Changing a nanobody against the Trp operon repressor

The target was a Trp operon repressor from Pseudomonadota, a member of the protein family known for regulating tryptophan synthesis in bacteria. The site lay across helices in the middle and near the C-terminal end of its chain, along with the adjoining loops. Nothing here was measured in an experiment: all structures and binding effects were computational predictions.

Target sequence: MKNEDYKALCDALLTIEDAESMNAFLRDLCTPNEYAAFVERWRVCRLLAKEQYSYREIHALTGASLTTIGRVARFLKDENNNGYTAVLAKIDQA

Starting nanobody: QVQLVESGGALVQPGGSLRLSCAASGFTFRINVMRWYRQAPGKEREWVAGIVSIKNAASYEDSVKGRFTISRDDARNTVYLQMNSLKPEDTAVYYCAAVQFPAGSIYSDAIYWGQGTQVTVSS

Predicted complex (target, then binder):
């Protein structure tokens, strides 16, 4: 898999300007299980970002495994991709 | 009452620098995200930079990357925007925003706005 292939997908995503169109693209691109996993990880990420919940509480609220919660927490807090924090820094849901 | 107060806006020459401050008061719990927006005359308000309480992770609009730095001082509930290498197109009213993720909802955010501070970059 070449860098240009990763970029091509990212560029396609960047053309999408509303949630309805994004949902349609993700439903075509992903299996139902893949899309559900993305939704679960984002729900977990937002709860972790509140800094008010234990892993056990997040499990109770979302159904996500402790393994999933731990992985999302590692990528939110420890890894240096900064993808979650960049979205959290910008997303406006007013 | 929740309040955000921006300061530091001024008239500067191209290539100059400014540091904006935004002091937050009246918040009863941790502010999850602090952001800077700007609005030039006749344009829509646009996001400039944001900083998340997790790791104090910062993110920037492409046109300001490498020139602007957002930072926060949690002890003072204050966010800063250090603006270097200023250009005429940076001229705008700069607004501070605070975002809180209320308990009991995973999809709703509370957004609070300051009154703005004018930055003018002109020779």
């Amino acid at each position: 898999m070449k860098n240009e292939d990763y970029k091509a997908l990212c560029d396609a995503l960047l053309t999408i300007e509303d949630a309805e169109s994004m949902n349609a693209f993700l439903r075509d691109l992903c299996t139902p299980n893949e899309y559900a996993a993305f939704v679960e990880r984002w729900r977990v990420c937002r709860l972790l970002a509140k800094e008010q919940y234990s892993y056990r509480e997040i499990h109770a609220l979302t159904g996500a495994s402790l393994t999933t919660i731990g992985r999302v927490a590692r990528f939110l807090k420890d890894e240096n991709n900064n993808g979650y924090t960049a979205v959290l820094a910008k997303i406006d849901q007013a | 009452q929740v309040q955000l107060v921006e300061s530091g806006g001024a008239l500067v020459q191209p290539g100059g620098s400014l540091r904006l401050s935004c002091a937050a008061s009246g918040f009863t719990f941790r502010i999850n995200v602090m952001r800077w927006y700007r609005q030039a005359p006749g344009k829509e308000r646009e996001w400039v930079a944001g900083i998340v309480s997790i790791k104090n992770a910062a993110s920037y609009e492409d046109s300001v990357k490498g020139r602007f730095t957002i930072s926060r001082d949690d002890a003072r509930n204050t966010v800063y925007l250090q603006m270097n290498s200023l250009k005429p197109e940076d001229t705008a009213v700069y607004y501070c925003a605070a975002v809180q993720f209320p308990a009991g909802s995973i999809y709703s955010d509370a957004i609070y706005w300051g009154q703005g501070t004018q930055v003018t970059v002109s020779s």

Residues are numbered sequentially along each chain, not by an antibody scheme. At the start, the binder's CDR1 reached target E51 and the backbone around A49 and A89, CDR2 lay against target L76, K77, T85 and L88, and CDR3 met target R43, R46 and K50. Each mutant was made from the best design so far, called the template, and compared with it.

Within the binder, the I54Q change decreased predicted affinity for the target. The CDR2 isoleucine had nestled among target A49, E51, L76 and K77, and the glutamine mutant could not be placed reliably. Glutamate and lysine have greasy stems beneath their charged tips, so this patch probably suited a hydrocarbon better than a polar amide. I54 stayed.

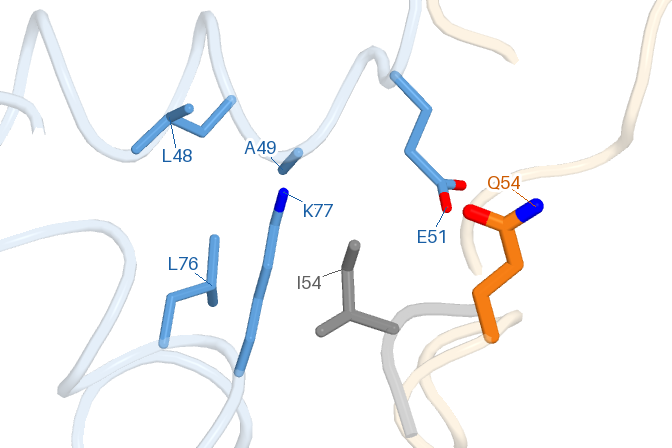
I54Q laid onto the template's pose near target A49, E51, L76 and K77, with the old side chain gray, the new one orange and target residues blue. The close-ups each come from a single predicted structure, whose polar contacts are dashed; the discussion ignores those that don't recur across predictions.

With F101S introduced in CDR3, the binder's predicted affinity rose. Phenylalanine had rested against target A49 and K50, while serine kept contact with K50 and hydrogen-bonded to it. Binder S105 and I106 picked up target Y53, and I106 also reached L61. In exchange, binder P102 and S105 lost their backbone bonds to target K50, and binder D109 lost its salt bridge to target R46. The gain may have come from the whole loop resettling. This mutant became the template.

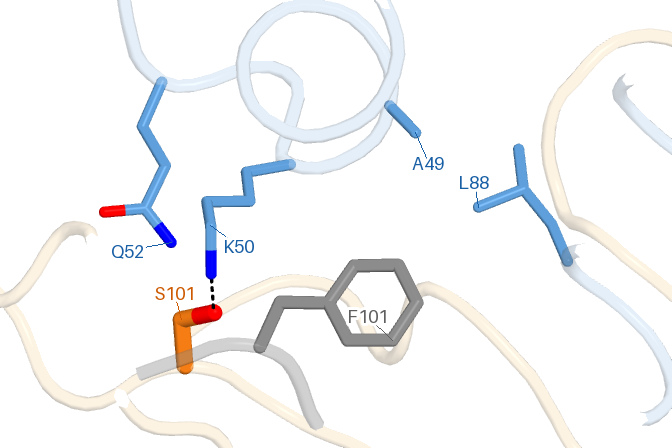
F101S beside target A49, K50, Q52 and L88.

Introduced into the template together, V52H and S101Y produced a large loss in modelled binding. Binder V52, in CDR2, had sat against target T85, L88 and A89, and binder S101 had bonded to target K50. The mutant had no dependable pose. A bigger, polar histidine may have fitted the valine's largely nonpolar patch poorly, but the changes were not separated, and neither was kept.

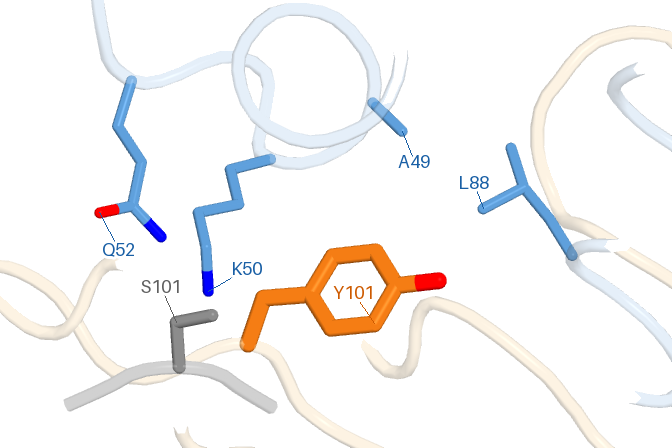
S101Y beside target A49, K50, Q52 and L88.

By the model's reckoning, the mutant carrying V33Y and D109S was a weaker binder than the template. V33 in CDR1 had touched target A89, and D109 in CDR3 had by then paired with target K50. With the new pose uncertain, crowding by tyrosine and loss of the salt bridge were both plausible causes. The template stood.

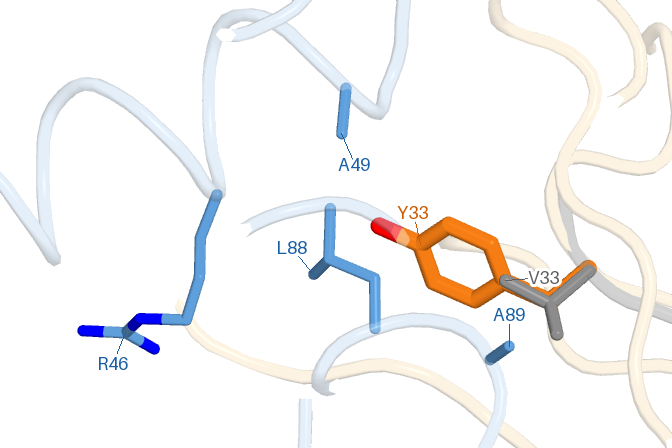
V33Y beside target R46, A49, L88 and A89.

As for S53A with I111T, predicted binding suffered badly. Alanine removed the CDR2 hydroxyl that had bonded to target E51, and threonine put a smaller, more polar group where CDR3 had leaned on target A94. No trustworthy pose emerged to show which mattered more, and both were dropped.

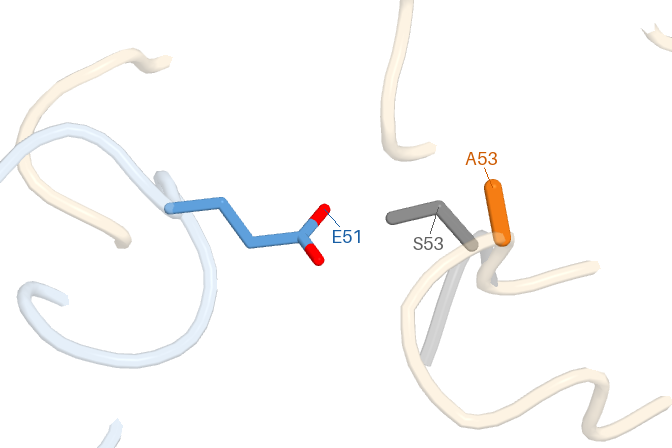
S53A laid onto the template's pose beside target E51.

Following P102L, computed binding to the target was essentially unaltered. The CDR3 proline had made no steady contact, and leucine only grazed target Q52, so its hydrophobic side chain apparently had little to bury itself against. A salt bridge appeared between binder R35 and target D92 without a net benefit. The template remained as it was.

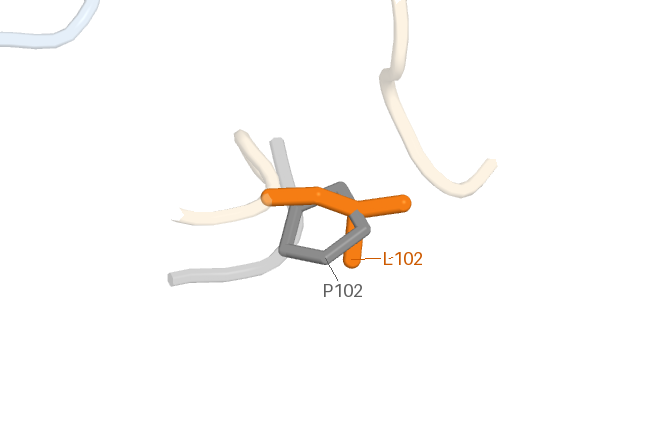
P102L, with no target residue close enough to be drawn.

Within the binder, P102L combined with A103R increased predicted affinity. Leucine again only skimmed the target. Alanine had just brushed target Q52, but arginine lay along Q52 and Y53, made backbone-mediated hydrogen bonds with them and formed a salt bridge with target E57. Binder S101 lost its bond to target K50, and binder S105 and I106 let go of target Y53. Since P102L alone had been neutral, the gain pointed to arginine, whose long stem can rest on a surface while its tip reaches an acid. Both changes entered the template.

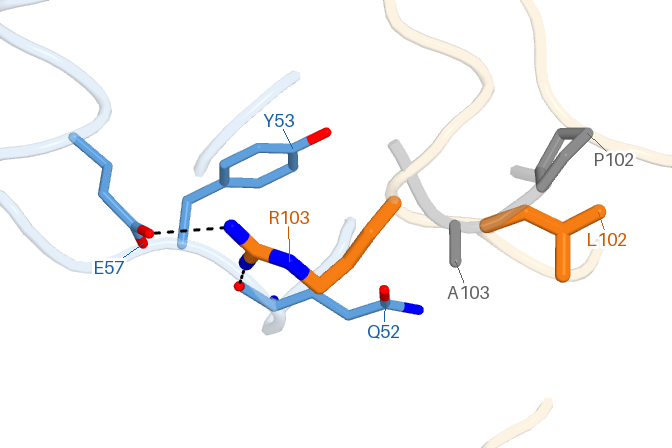
A103R and P102L beside target Q52, Y53 and E57.

With N32W introduced in CDR1, predicted affinity fell sharply. Asparagine had hydrogen-bonded to the backbone of target A49 and K50 while resting against K50, and the mutant could not be positioned with confidence. Tryptophan was probably too bulky for so close an approach and unable to reproduce the amide's bonds. N32 was retained.

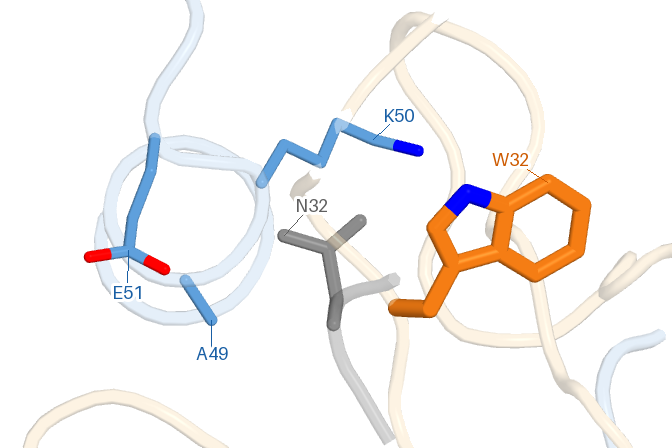
N32W laid onto the template's pose near target A49, K50 and E51.

Introduced into the template, S53H and S101Y produced a gain in modelled binding. Histidine preserved the hydrogen bond to target E51. Tyrosine kept that position's backbone bond to target Q52 and covered A49 as well as K50. The backbones of binder L102 and S105 bonded to target K50, binder N32 lost its hold on that lysine, and binder D109 switched from it back to target R46. Neither change could be credited alone, though the result suggested that V52H had been the trouble in the earlier pairing with S101Y. Both were carried forward.

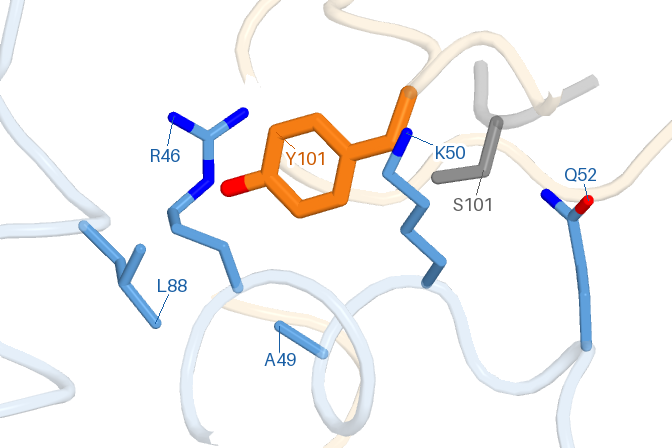
S101Y beside target R46, A49, K50, Q52 and L88.

By the model's reckoning, the mutant with N32Y and R103F was a far weaker binder than the template, and its pose was unresolved. Tyrosine replaced the amide that had bonded to the backbone of target A49. Phenylalanine might still have lain against target Y53, but it had no charge to offer E57. Either loss could have been responsible, and neither change was kept.

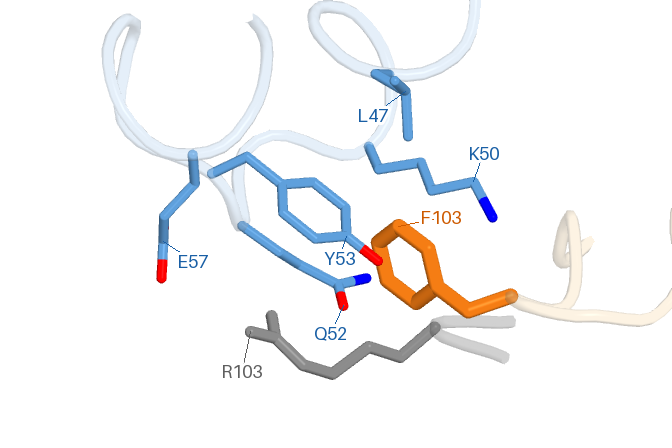
R103F laid onto the template's pose near target K50, Q52, Y53 and E57.

In the case of D109E, predicted binding suffered greatly. The CDR3 aspartate had formed a salt bridge with target R46, and the glutamate mutant found no reliable placement. The charge was the same and the side chain only a carbon longer, which suggested that reach or loop shape mattered, though the contacts did not explain so large a loss. D109 stayed.

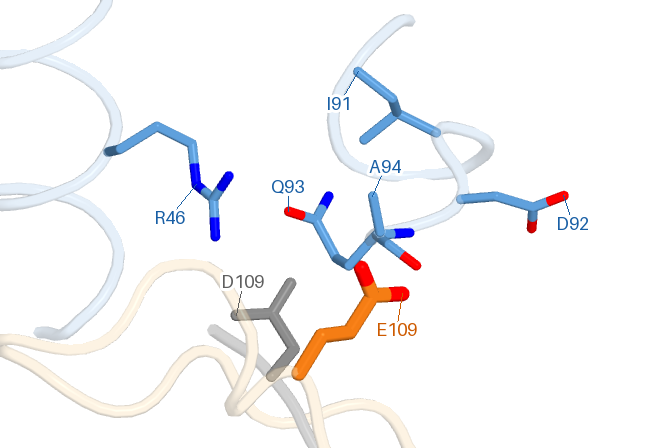
D109E laid onto the template's pose near target R46, I91, D92, Q93 and A94.

Following A57V, modelled binding was much reduced, and no convincing pose remained. The CDR2 alanine had set its methyl group against target T85. Valine branches right next to the backbone and probably needed more room than the helix surface allowed. The template kept alanine.

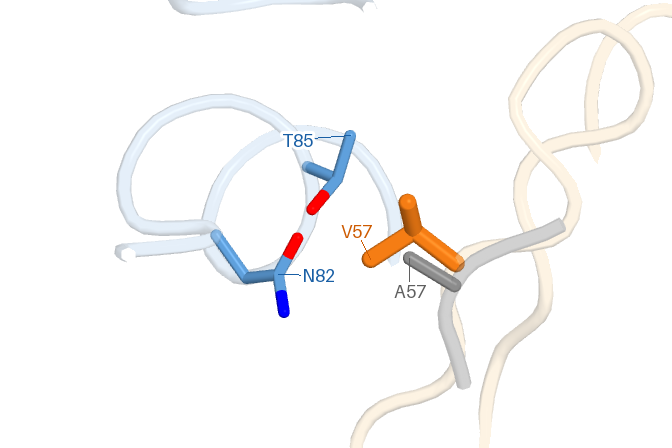
A57V laid onto the template's pose near target N82 and T85.

Within the binder, the V52T change greatly decreased predicted affinity and left the pose in doubt. Threonine has nearly the shape of valine, with a hydroxyl in place of a methyl. The likely cost was burying that hydroxyl against target T85, L88 and A89, where valine had sat, without a good hydrogen-bond partner. The change was discarded.

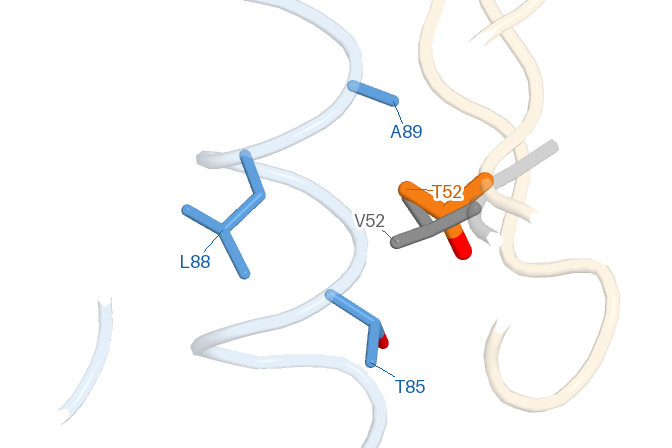
V52T beside target T85, L88 and A89.

With N32V and R35V introduced in CDR1, computed affinity fell steeply. Binder N32 had bonded to the backbone of target A49. Binder R35 had bonded to the backbone of target L88, A89 and I91 at the end of a helix, while lying against A89 and K90. Valine side chains cannot make such bonds, which may explain why the mutant had no settled pose, although each change's share was unknown. Both were dropped.

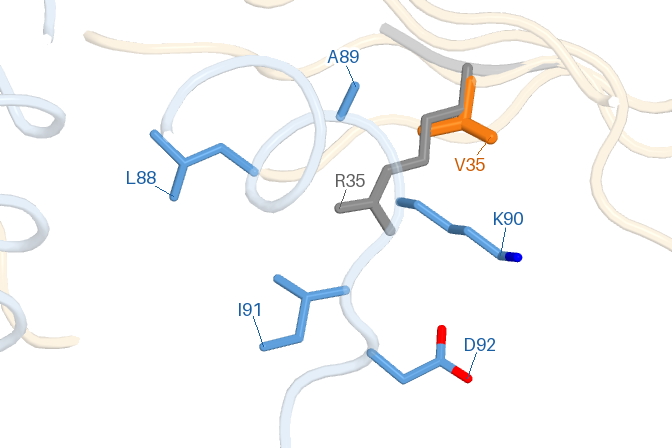
R35V laid onto the template's pose near target L88, A89, K90 and I91.

Introduced into the template, V52Y produced a loss in predicted binding. Tyrosine still met target T85 and L88 and reached L76, but gave up A89. Binder W47, in the framework, also lost its grip on target A89, and binder I54 lost target E51, while binder S108 gained a backbone bond to target K50. The ring seemed to fit only by dislodging its neighbors, so V52 stayed.

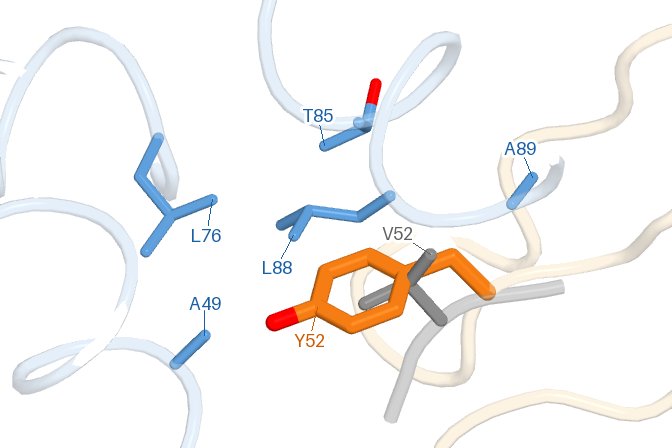
V52Y beside target L76, T85, L88 and A89.

By the model's reckoning, the mutant with R35E and Y107V bound far more weakly than the template, and it could not be placed with any certainty. The C-terminal end of a helix exposes carbonyl oxygens, so the target around L88 and A89 probably welcomed arginine and repelled glutamate. In CDR3, valine also removed the ring that had rested on target R46, so the cause was not isolated. Neither change was kept.

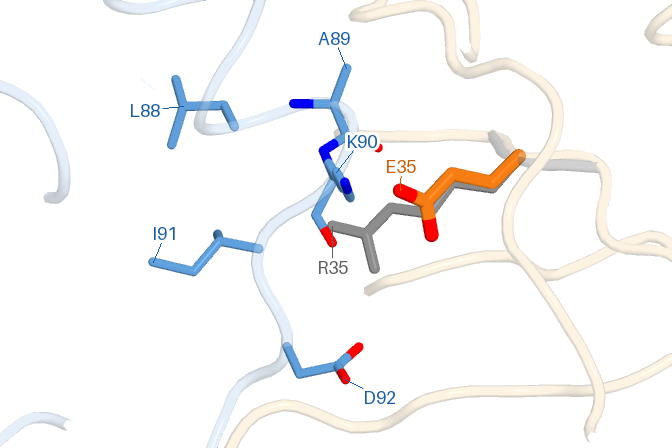
R35E laid onto the template's pose near target L88, A89, K90, I91 and D92.

As for Y101F, predicted binding improved. Phenylalanine kept the tyrosine's contacts with target A49 and K50 and its backbone bond to Q52, and it also reached target L88. Shedding the hydroxyl probably let the ring settle against that leucine. Serine had outranked phenylalanine here in the starting design, so the preference may have depended on the changes made since. This mutant became the template.

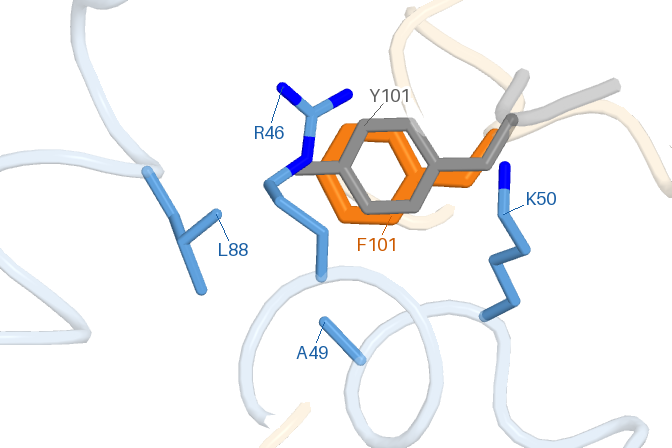
Y101F beside target R46, A49, K50 and L88.

That template was the best design overall. It differed from the start by S53H, P102L and A103R, with position 101 back at phenylalanine. It was predicted to bind far better than the starting nanobody, and its interface was modelled with confidence.

Final nanobody: QVQLVESGGALVQPGGSLRLSCAASGFTFRINVMRWYRQAPGKEREWVAGIVHIKNAASYEDSVKGRFTISRDDARNTVYLQMNSLKPEDTAVYYCAAVQFLRGSIYSDAIYWGQGTQVTVSS

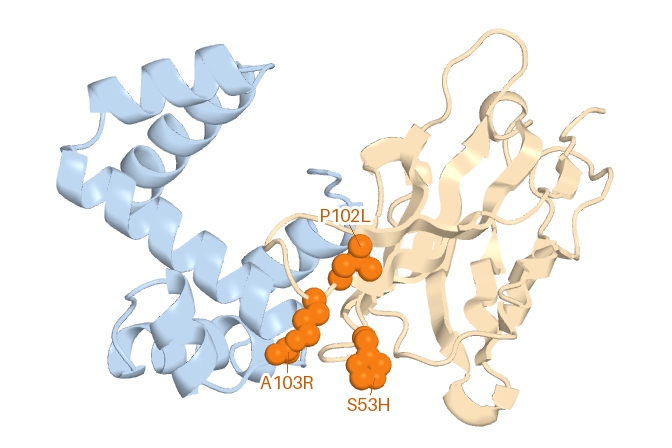
The whole final complex, with the target pale blue, the binder pale orange and side chains that differ from the start as orange spheres.

Against this target, the predictions favored closely fitting nonpolar side chains in CDR2: a compact V52 on target T85, L88 and A89, I54 beside target A49 and L76, and a small A57 against target T85. They favored hydrogen-bond donors facing the target's backbone, with binder N32 at target A49 and a positive R35 at the helix end. Both serine and histidine at binder position 53 could supply a modelled bond to target E51.

In CDR3, the favored arrangement paired binder R103 with target E57 and a short acid, binder D109, with target R46. In that setting, phenylalanine was preferred to tyrosine at binder position 101. The predictions argued against polar groups at binder positions 52 and 54, extra bulk at 32, 52 and 57, and a longer acid at 109. Less certainly, because those changes came in pairs, they also argued against giving up the arginines at 35 and 103.